# Designing a minibinder for an anti-sigma factor antagonist

The target is an anti-sigma factor antagonist from an unclassified Actinomadura.

Target sequence: MTAMSESAGTGPTLSTVVGAAGPWTTVELTGELDLATAPALLDEVAGLIAREAPPRIALEVSRVSFCDSSGINVFIRLWKRAAACGGELVLLRPPARLADLVSRAGLDEHLRVCEALPEVPGATPEPA

Starting binder: MTIEELFEEISSLIRDFFEDRVDEVDMEFRDHPKDNGHYFFFRVRRDNKPDFEFQFRLRDDLKAEKYLAVAKELFENLRN

Predicted starting complex, target first:
Amino acid sequence: MTAMSESAGTGPTLSTVVGAAGPWTTVELTGELDLATAPALLDEVAGLIAREAPPRIALEVSRVSFCDSSGINVFIRLWKRAAACGGELVLLRPPARLADLVSRAGLDEHLRVCEALPEVPGATPEPA
Amino acid sequence: MTIEELFEEISSLIRDFFEDRVDEVDMEFRDHPKDNGHYFFFRVRRDNKPDFEFQFRLRDDLKAEKYLAVAKELFENLRN
Repeated sequence: MTAMSESAGTGPTLSTVVGAAGPWTTVELTGELDLATAPALLDEVAGLIAREAPPRIALEVSRVSFCDSSGINVFIRLWKRAAACGGELVLLRPPARLADLVSRAGLDEHLRVCEALPEVPGATPEPA
Repeated sequence: MTIEELFEEISSLIRDFFEDRVDEVDMEFRDHPKDNGHYFFFRVRRDNKPDFEFQFRLRDDLKAEKYLAVAKELFENLRN
């Protein structure tokens, strides 16, 4: 009855799985990031940023199969929102094509691209 | 707007962003057989710099004005 998305069979899809790792809120992305899927991602992660003080968001992008420049724009907008709230947004484990796109846009001079979550100085370990 | 108008507007954004230090702006339409999709691909050549490249996947339900709006936002965000 309920599909993962009502539009999943008619165009590109992007799904998200929200989790936590220490001080980080992780958002695992699977699928394609383009003009059709970008608005929903922006809205969802902006909501997460608004609930954290400071927001520490890791976008896990190893399963992103396609990303165009509309996706780069979402990463920039979300990074700026997290920074404005005193936090940070990082890209975790981008595939080679996505890492190249980020680098060619000069974005990696602002937004950190990581293979493992950075340690956060003074962060309190998460209780069980 | 027409595709030619979209190209001209995006080219103007590119030249403004790089402060006219642009040797050439190329636009290609690319087909992707697997997803039956079409792409705008832009390549910006600058002297002694790596090419700056970006692309948008075209969708039948989106108009050229949407792509222009997103391109404007991209360059505004990259500038800051």

All structures and effects here are computed rather than measured, with each outcome drawn from comparing predicted interfaces.

## The second helix

Round 1 makes Y67I, L74R and L78V in the binder's second helix. Tyr67 rests against target Leu35, Leu74 against Ile72 and Asn73, and Leu78 against Ile76 and Ala105. Predicted affinity decreases, and the starting design remains the current lead. The variant has no reliable placement. A charge beside target Ile72 may be costly, but the three effects cannot be separated.

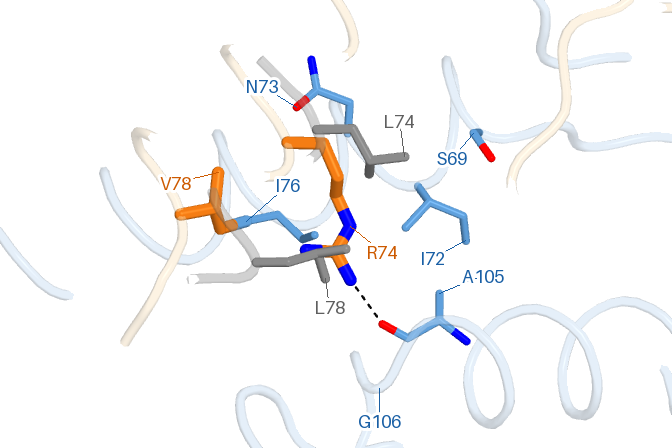
L74R and L78V near target Ile72, Asn73, Ile76 and Ala105, with old side chains gray, new ones orange and target residues blue. Here and below, any dashes link polar atoms that lie close in one sampled model; the text counts only contacts that most of the models share.

Round 2 combines F56Y, in the third strand, with L74D and N77K. Phe56 touches target Ser69, and Leu74 touches Ile72 and Asn73. Binder Asn77 meets Ile76 and hydrogen-bonds to Asn73 and, through its backbone, Lys80. The set is predicted to be harmful and is dropped, again with uncertain geometry. Both rounds charge position 74, suggesting that it prefers a hydrophobic residue, though neither isolates it.

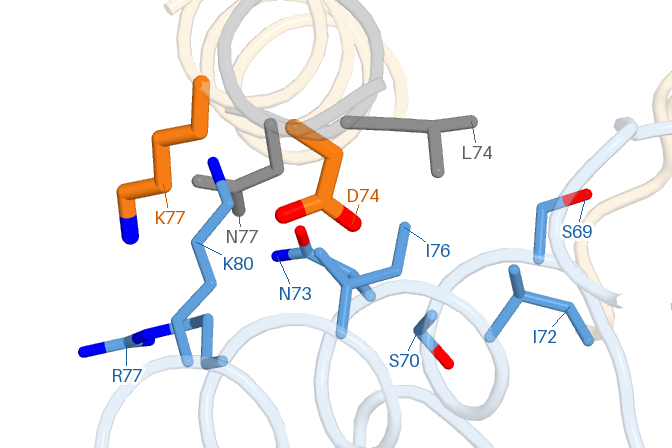
N77K and L74D, overlaid on the earlier design's pose, near target Ile72, Asn73, Ile76 and Lys80.

## The third strand and its surroundings

Round 3 tries P50K in the loop before the third strand, where proline makes no lasting target contact. The mutation is predicted to be helpful and enters the current lead. Lys50 lies against target Arg104, so longer reach or a freer backbone may explain the gain.

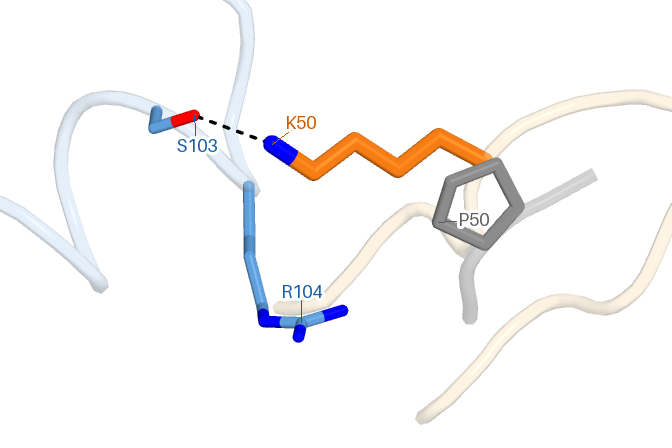
P50K beside target Ser103 and Arg104.

Round 4 makes R57K. This strand arginine forms salt bridges with target Glu32 and Asp34, leans on Phe66 and has a backbone hydrogen bond to Asp68. Predicted affinity falls, so Arg57 stays. Lysine preserves these contacts except the Asp34 bridge, while several helix contacts shift. Arginine's broad guanidinium group probably spans two carboxylates better than a single amine can.

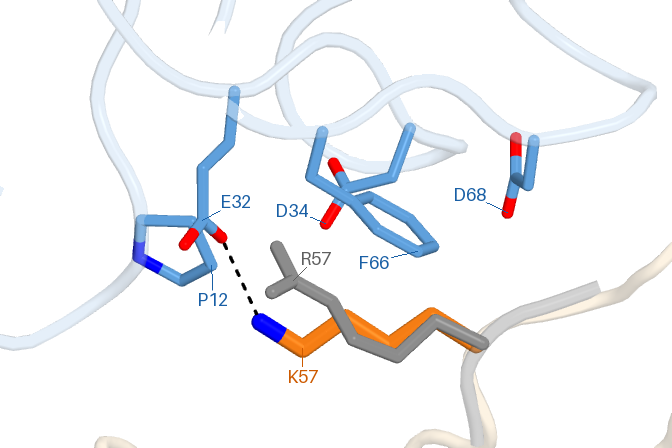
R57K near target Glu32, Asp34, Phe66 and Asp68.

Round 5 introduces F54H, Q55R and N77E. Phe54 grazes target Ser69, Gln55 touches Asp68 and pairs backbones with Ser69, and Asn77 contacts Asn73, Ile76 and Lys80. Predicted affinity is about unchanged, and the current lead stands. His54 hydrogen-bonds to Ser69 and the Ala105 backbone, while Glu77 loses the Asn73 bond and gains a salt bridge to Lys80. Arg55 keeps the backbone pairing but approaches the like charge of target Arg97. Gains and costs may cancel.

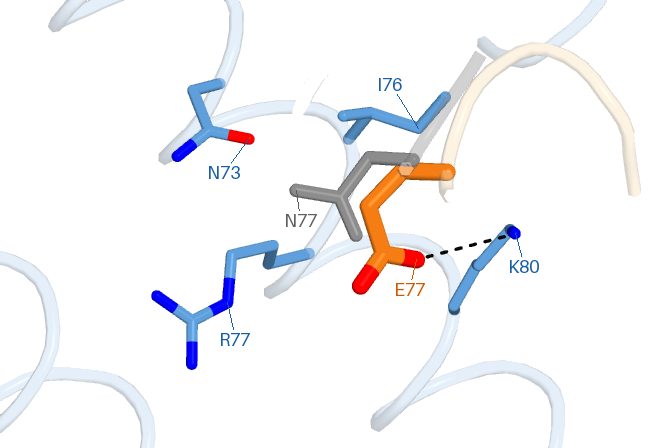
N77E near target Asn73, Ile76, Arg77 and Lys80.

Round 6 tests Y67L, replacing the helix tyrosine that touches target Leu35. The change is predicted to be harmless but is not kept. Leu67 has no persistent target contact, while binder Phe56 gains one with Ser70. The tyrosine's contact therefore seems dispensable.

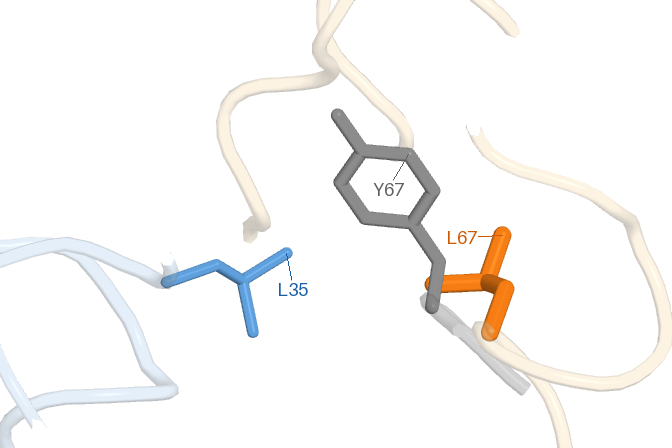
Y67L beside target Leu35.

## The loops flanking the strand

Round 7 brings together K50R, R59M and E76M. In the loops, Lys50 touches target Arg104 and Arg59 touches Ala36, while helix residue Glu76 only brushes Lys80. The predicted effect is neutral, and none is adopted. Arg50 hydrogen-bonds to target Ser103, Met59 meets Asp34 and Ala36, and Met76 remains marginal. These peripheral contacts may simply substitute for the old ones.

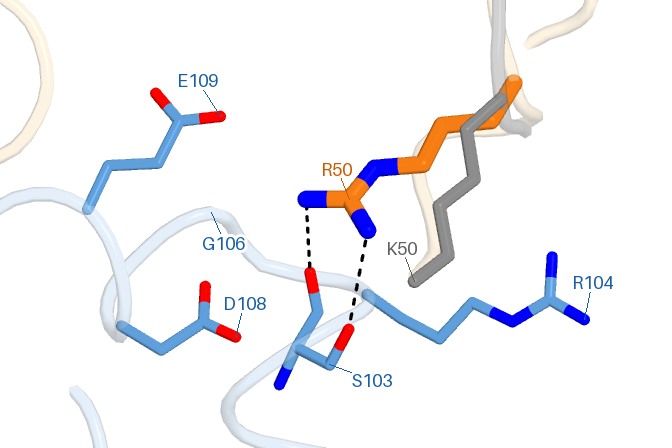
K50R near target Ser103, Arg104 and Asp108.

Round 8 uses K50E to reverse the charge lying against target Arg104. Predicted affinity holds steady, and Lys50 is retained. Glutamate hardly reaches Arg104 despite their opposite charges. Since either charge serves, the gain in round 3 may owe more to removing proline than to adding lysine.

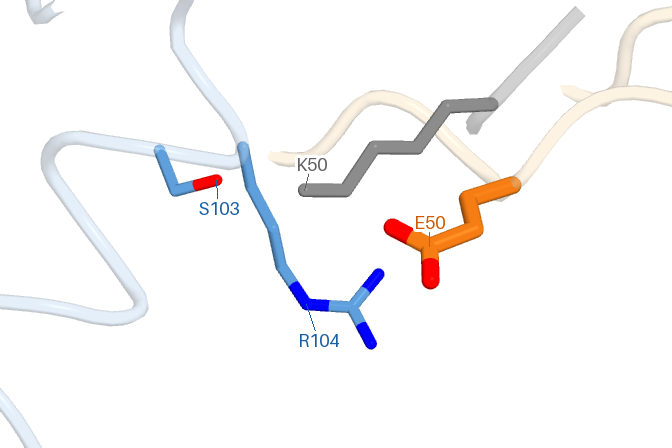
K50E beside target Ser103 and Arg104.

Round 9 makes R57I, R59E and Y67M. Arg57 bridges target Glu32 and Asp34, Arg59 touches Ala36, and Tyr67 touches Leu35. Predicted affinity decreases sharply, and the set is discarded. No dependable model of the complex emerges. Isoleucine cannot form the salt bridges, and Glu59 could repel the same acidic patch, although neither mutation can be blamed alone.

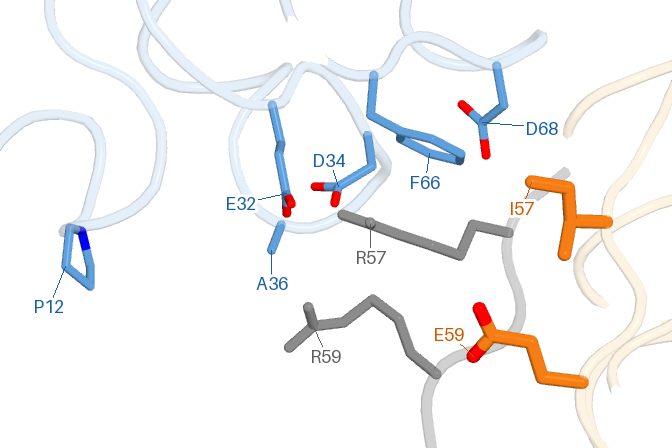
R57I and R59E near target Glu32, Asp34, Ala36 and Phe66.

## Along the strand and its ends

Round 10 tries E53I. Glu53 lies against target Arg104, forming both a salt bridge and a backbone-to-backbone hydrogen bond with it. Predicted affinity increases greatly, and this variant becomes the current lead. Ile53 keeps the backbone bond and Arg104 packing and adds target Leu101, while binder Val70 gains contact with Asn73. Hydrophobic packing apparently outweighs the lost salt bridge, and a beta-branched residue may also steady the strand.

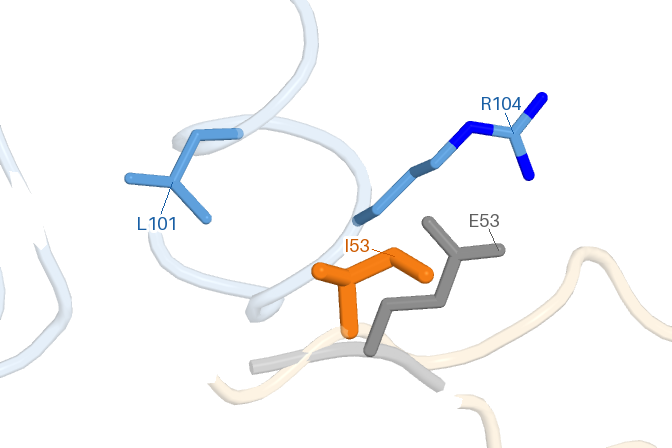
E53I beside target Leu101 and Arg104.

Round 11 makes F54W, enlarging a ring that rests on target Ser69. This is predicted to be very harmful, so Phe54 stays. Tryptophan still touches Ser69 and adds Ala105, so the contacts do not explain the loss. Histidine was tolerated within round 5, which hints that bulk is the problem.

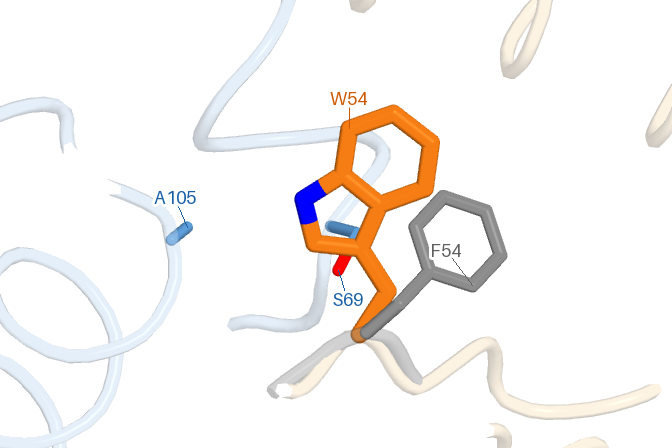
F54W near target Ser69 and Ala105.

Round 12 tests D51E, lengthening a loop residue that only skims target Arg104. Predicted affinity scarcely moves, and Asp51 remains. Glu51 does form a salt bridge with Arg104, but such a pair may barely repay the cost of shedding water and ordering flexible side chains.

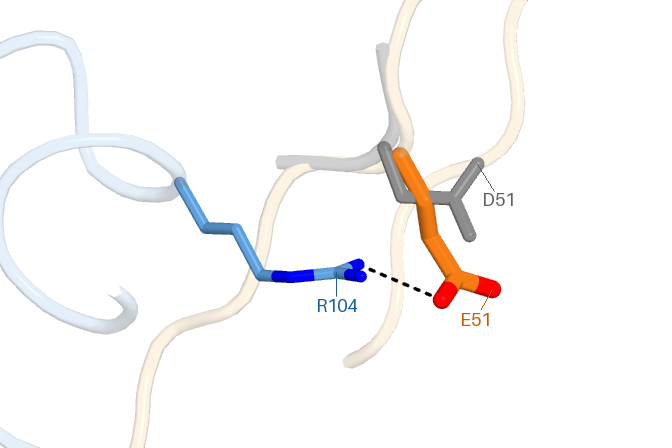
D51E beside target Arg104.

Round 13 introduces F56K where the ring covers target Ser69 and Ser70. The mutation is predicted to be harmless and is not carried forward. Lys56 forms a salt bridge with Asp68 and a hydrogen bond to Ser70. These may offset the lost ring packing and contacts lost by binder Arg59, Tyr67 and Val70.

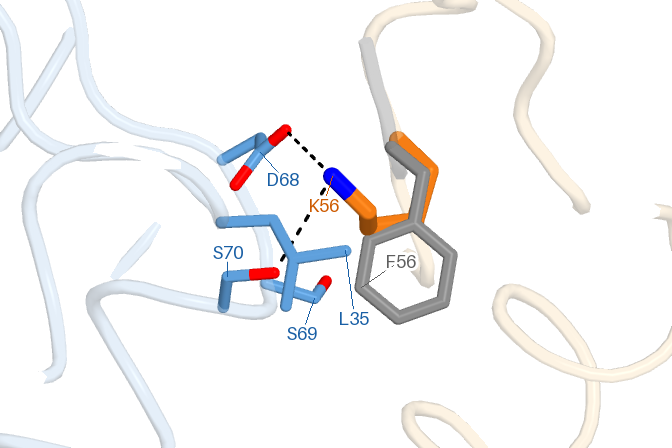
F56K near target Asp68, Ser69 and Ser70.

Round 14 makes L62E in the loop after the strand, where leucine touches target Leu35. The prediction is essentially unchanged, leaving Leu62 in place. Glutamate also lies against Leu35, perhaps using its methylene groups while its charge stays in water.

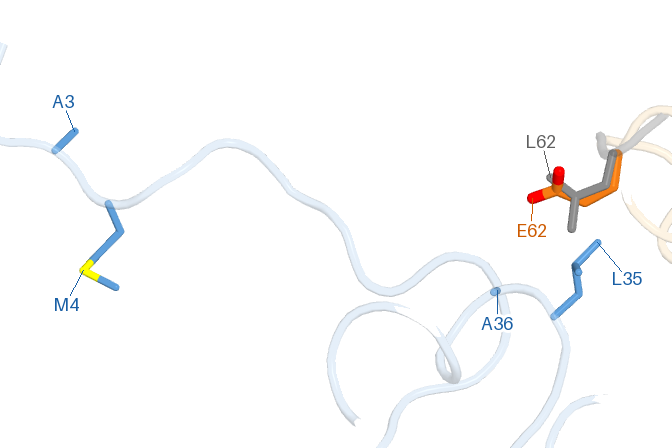
L62E near target Leu35 and Ala36.

Round 15 tries F56R, again replacing the ring over target Ser69 and Ser70. Predicted affinity drops steeply, and Phe56 is kept. Arg56 touches both serines and hydrogen-bonds to Ser70, while binder Val70 loses contact with Asn73. Charge alone cannot explain this, because lysine was tolerated. Arginine lacks lysine's bridge to Asp68, so its charge may go uncompensated.

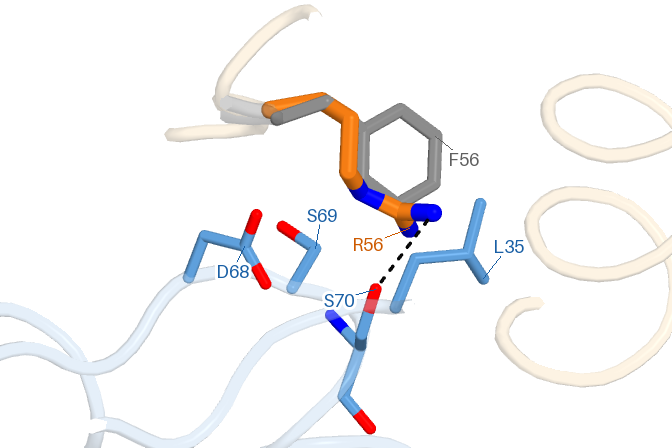
F56R near target Asp68, Ser69 and Ser70.

## The rim of the interface

Round 16 combines I3V, G37Y and K66R. Ile3 in the first helix and Gly37 in the second strand have no stable target contacts, while Lys66 in the second helix touches target Leu35. Together they are predicted to be helpful, and all are kept. Val3 still makes no steady contact, Tyr37 just grazes target Pro12, and Arg66 stays on Leu35. These contacts neither explain the gain nor single out one mutation.

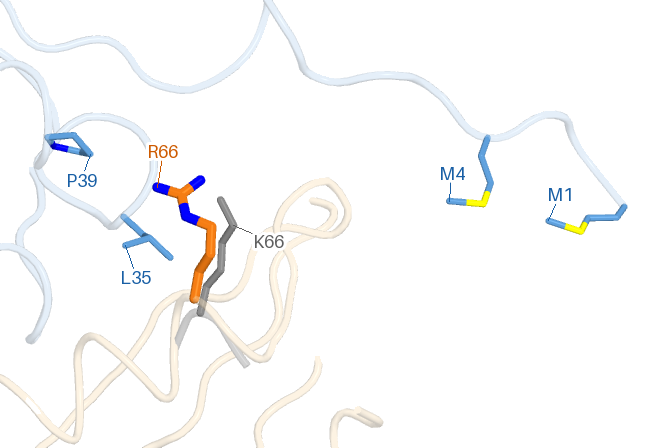
K66R near target Met4, Leu35 and Pro39.

The best design overall carries I3V, G37Y, P50K, E53I and K66R. Its interface is confidently modelled, and its predicted affinity is far above that of the starting binder.

Final binder: MTVEELFEEISSLIRDFFEDRVDEVDMEFRDHPKDNYHYFFFRVRRDNKKDFIFQFRLRDDLKAERYLAVAKELFENLRN

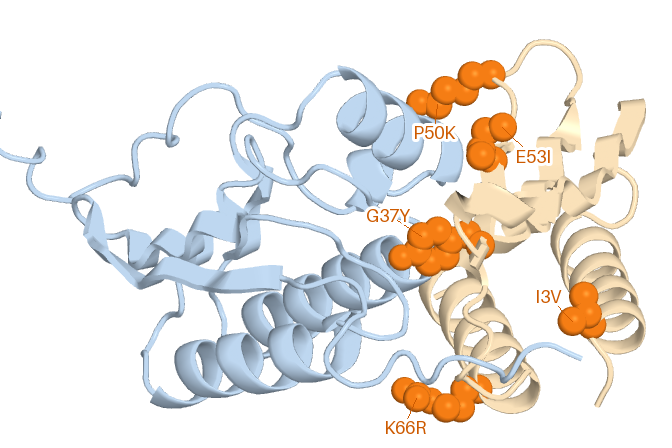
The final complex, with the target pale blue, the binder pale orange and side chains that differ from the start as orange spheres.

## What this target wants from a binder

The predictions favor a strand whose backbone bonds to target Arg104 at position 53 and Ser69 at position 55. Its clearest side-chain preferences are hydrophobic Ile53 against Arg104, and Arg57 spanning target Glu32 and Asp34. Phenylalanine suits binder positions 54 and 56, though 56 also accepts a lysine that reaches target Asp68.

On the binder's helix, Leu74 covers target Ile72, while polar Glu73 and Asn77 bond to Asn73, although none was tested alone. Binder positions 50, 51, 62 and 67 are more permissive.

The predictions argue against proline at 50, tryptophan at 54, arginine at 56, replacing Arg57 and, less certainly, a charge at 74. An added salt bridge does not by itself raise predicted affinity.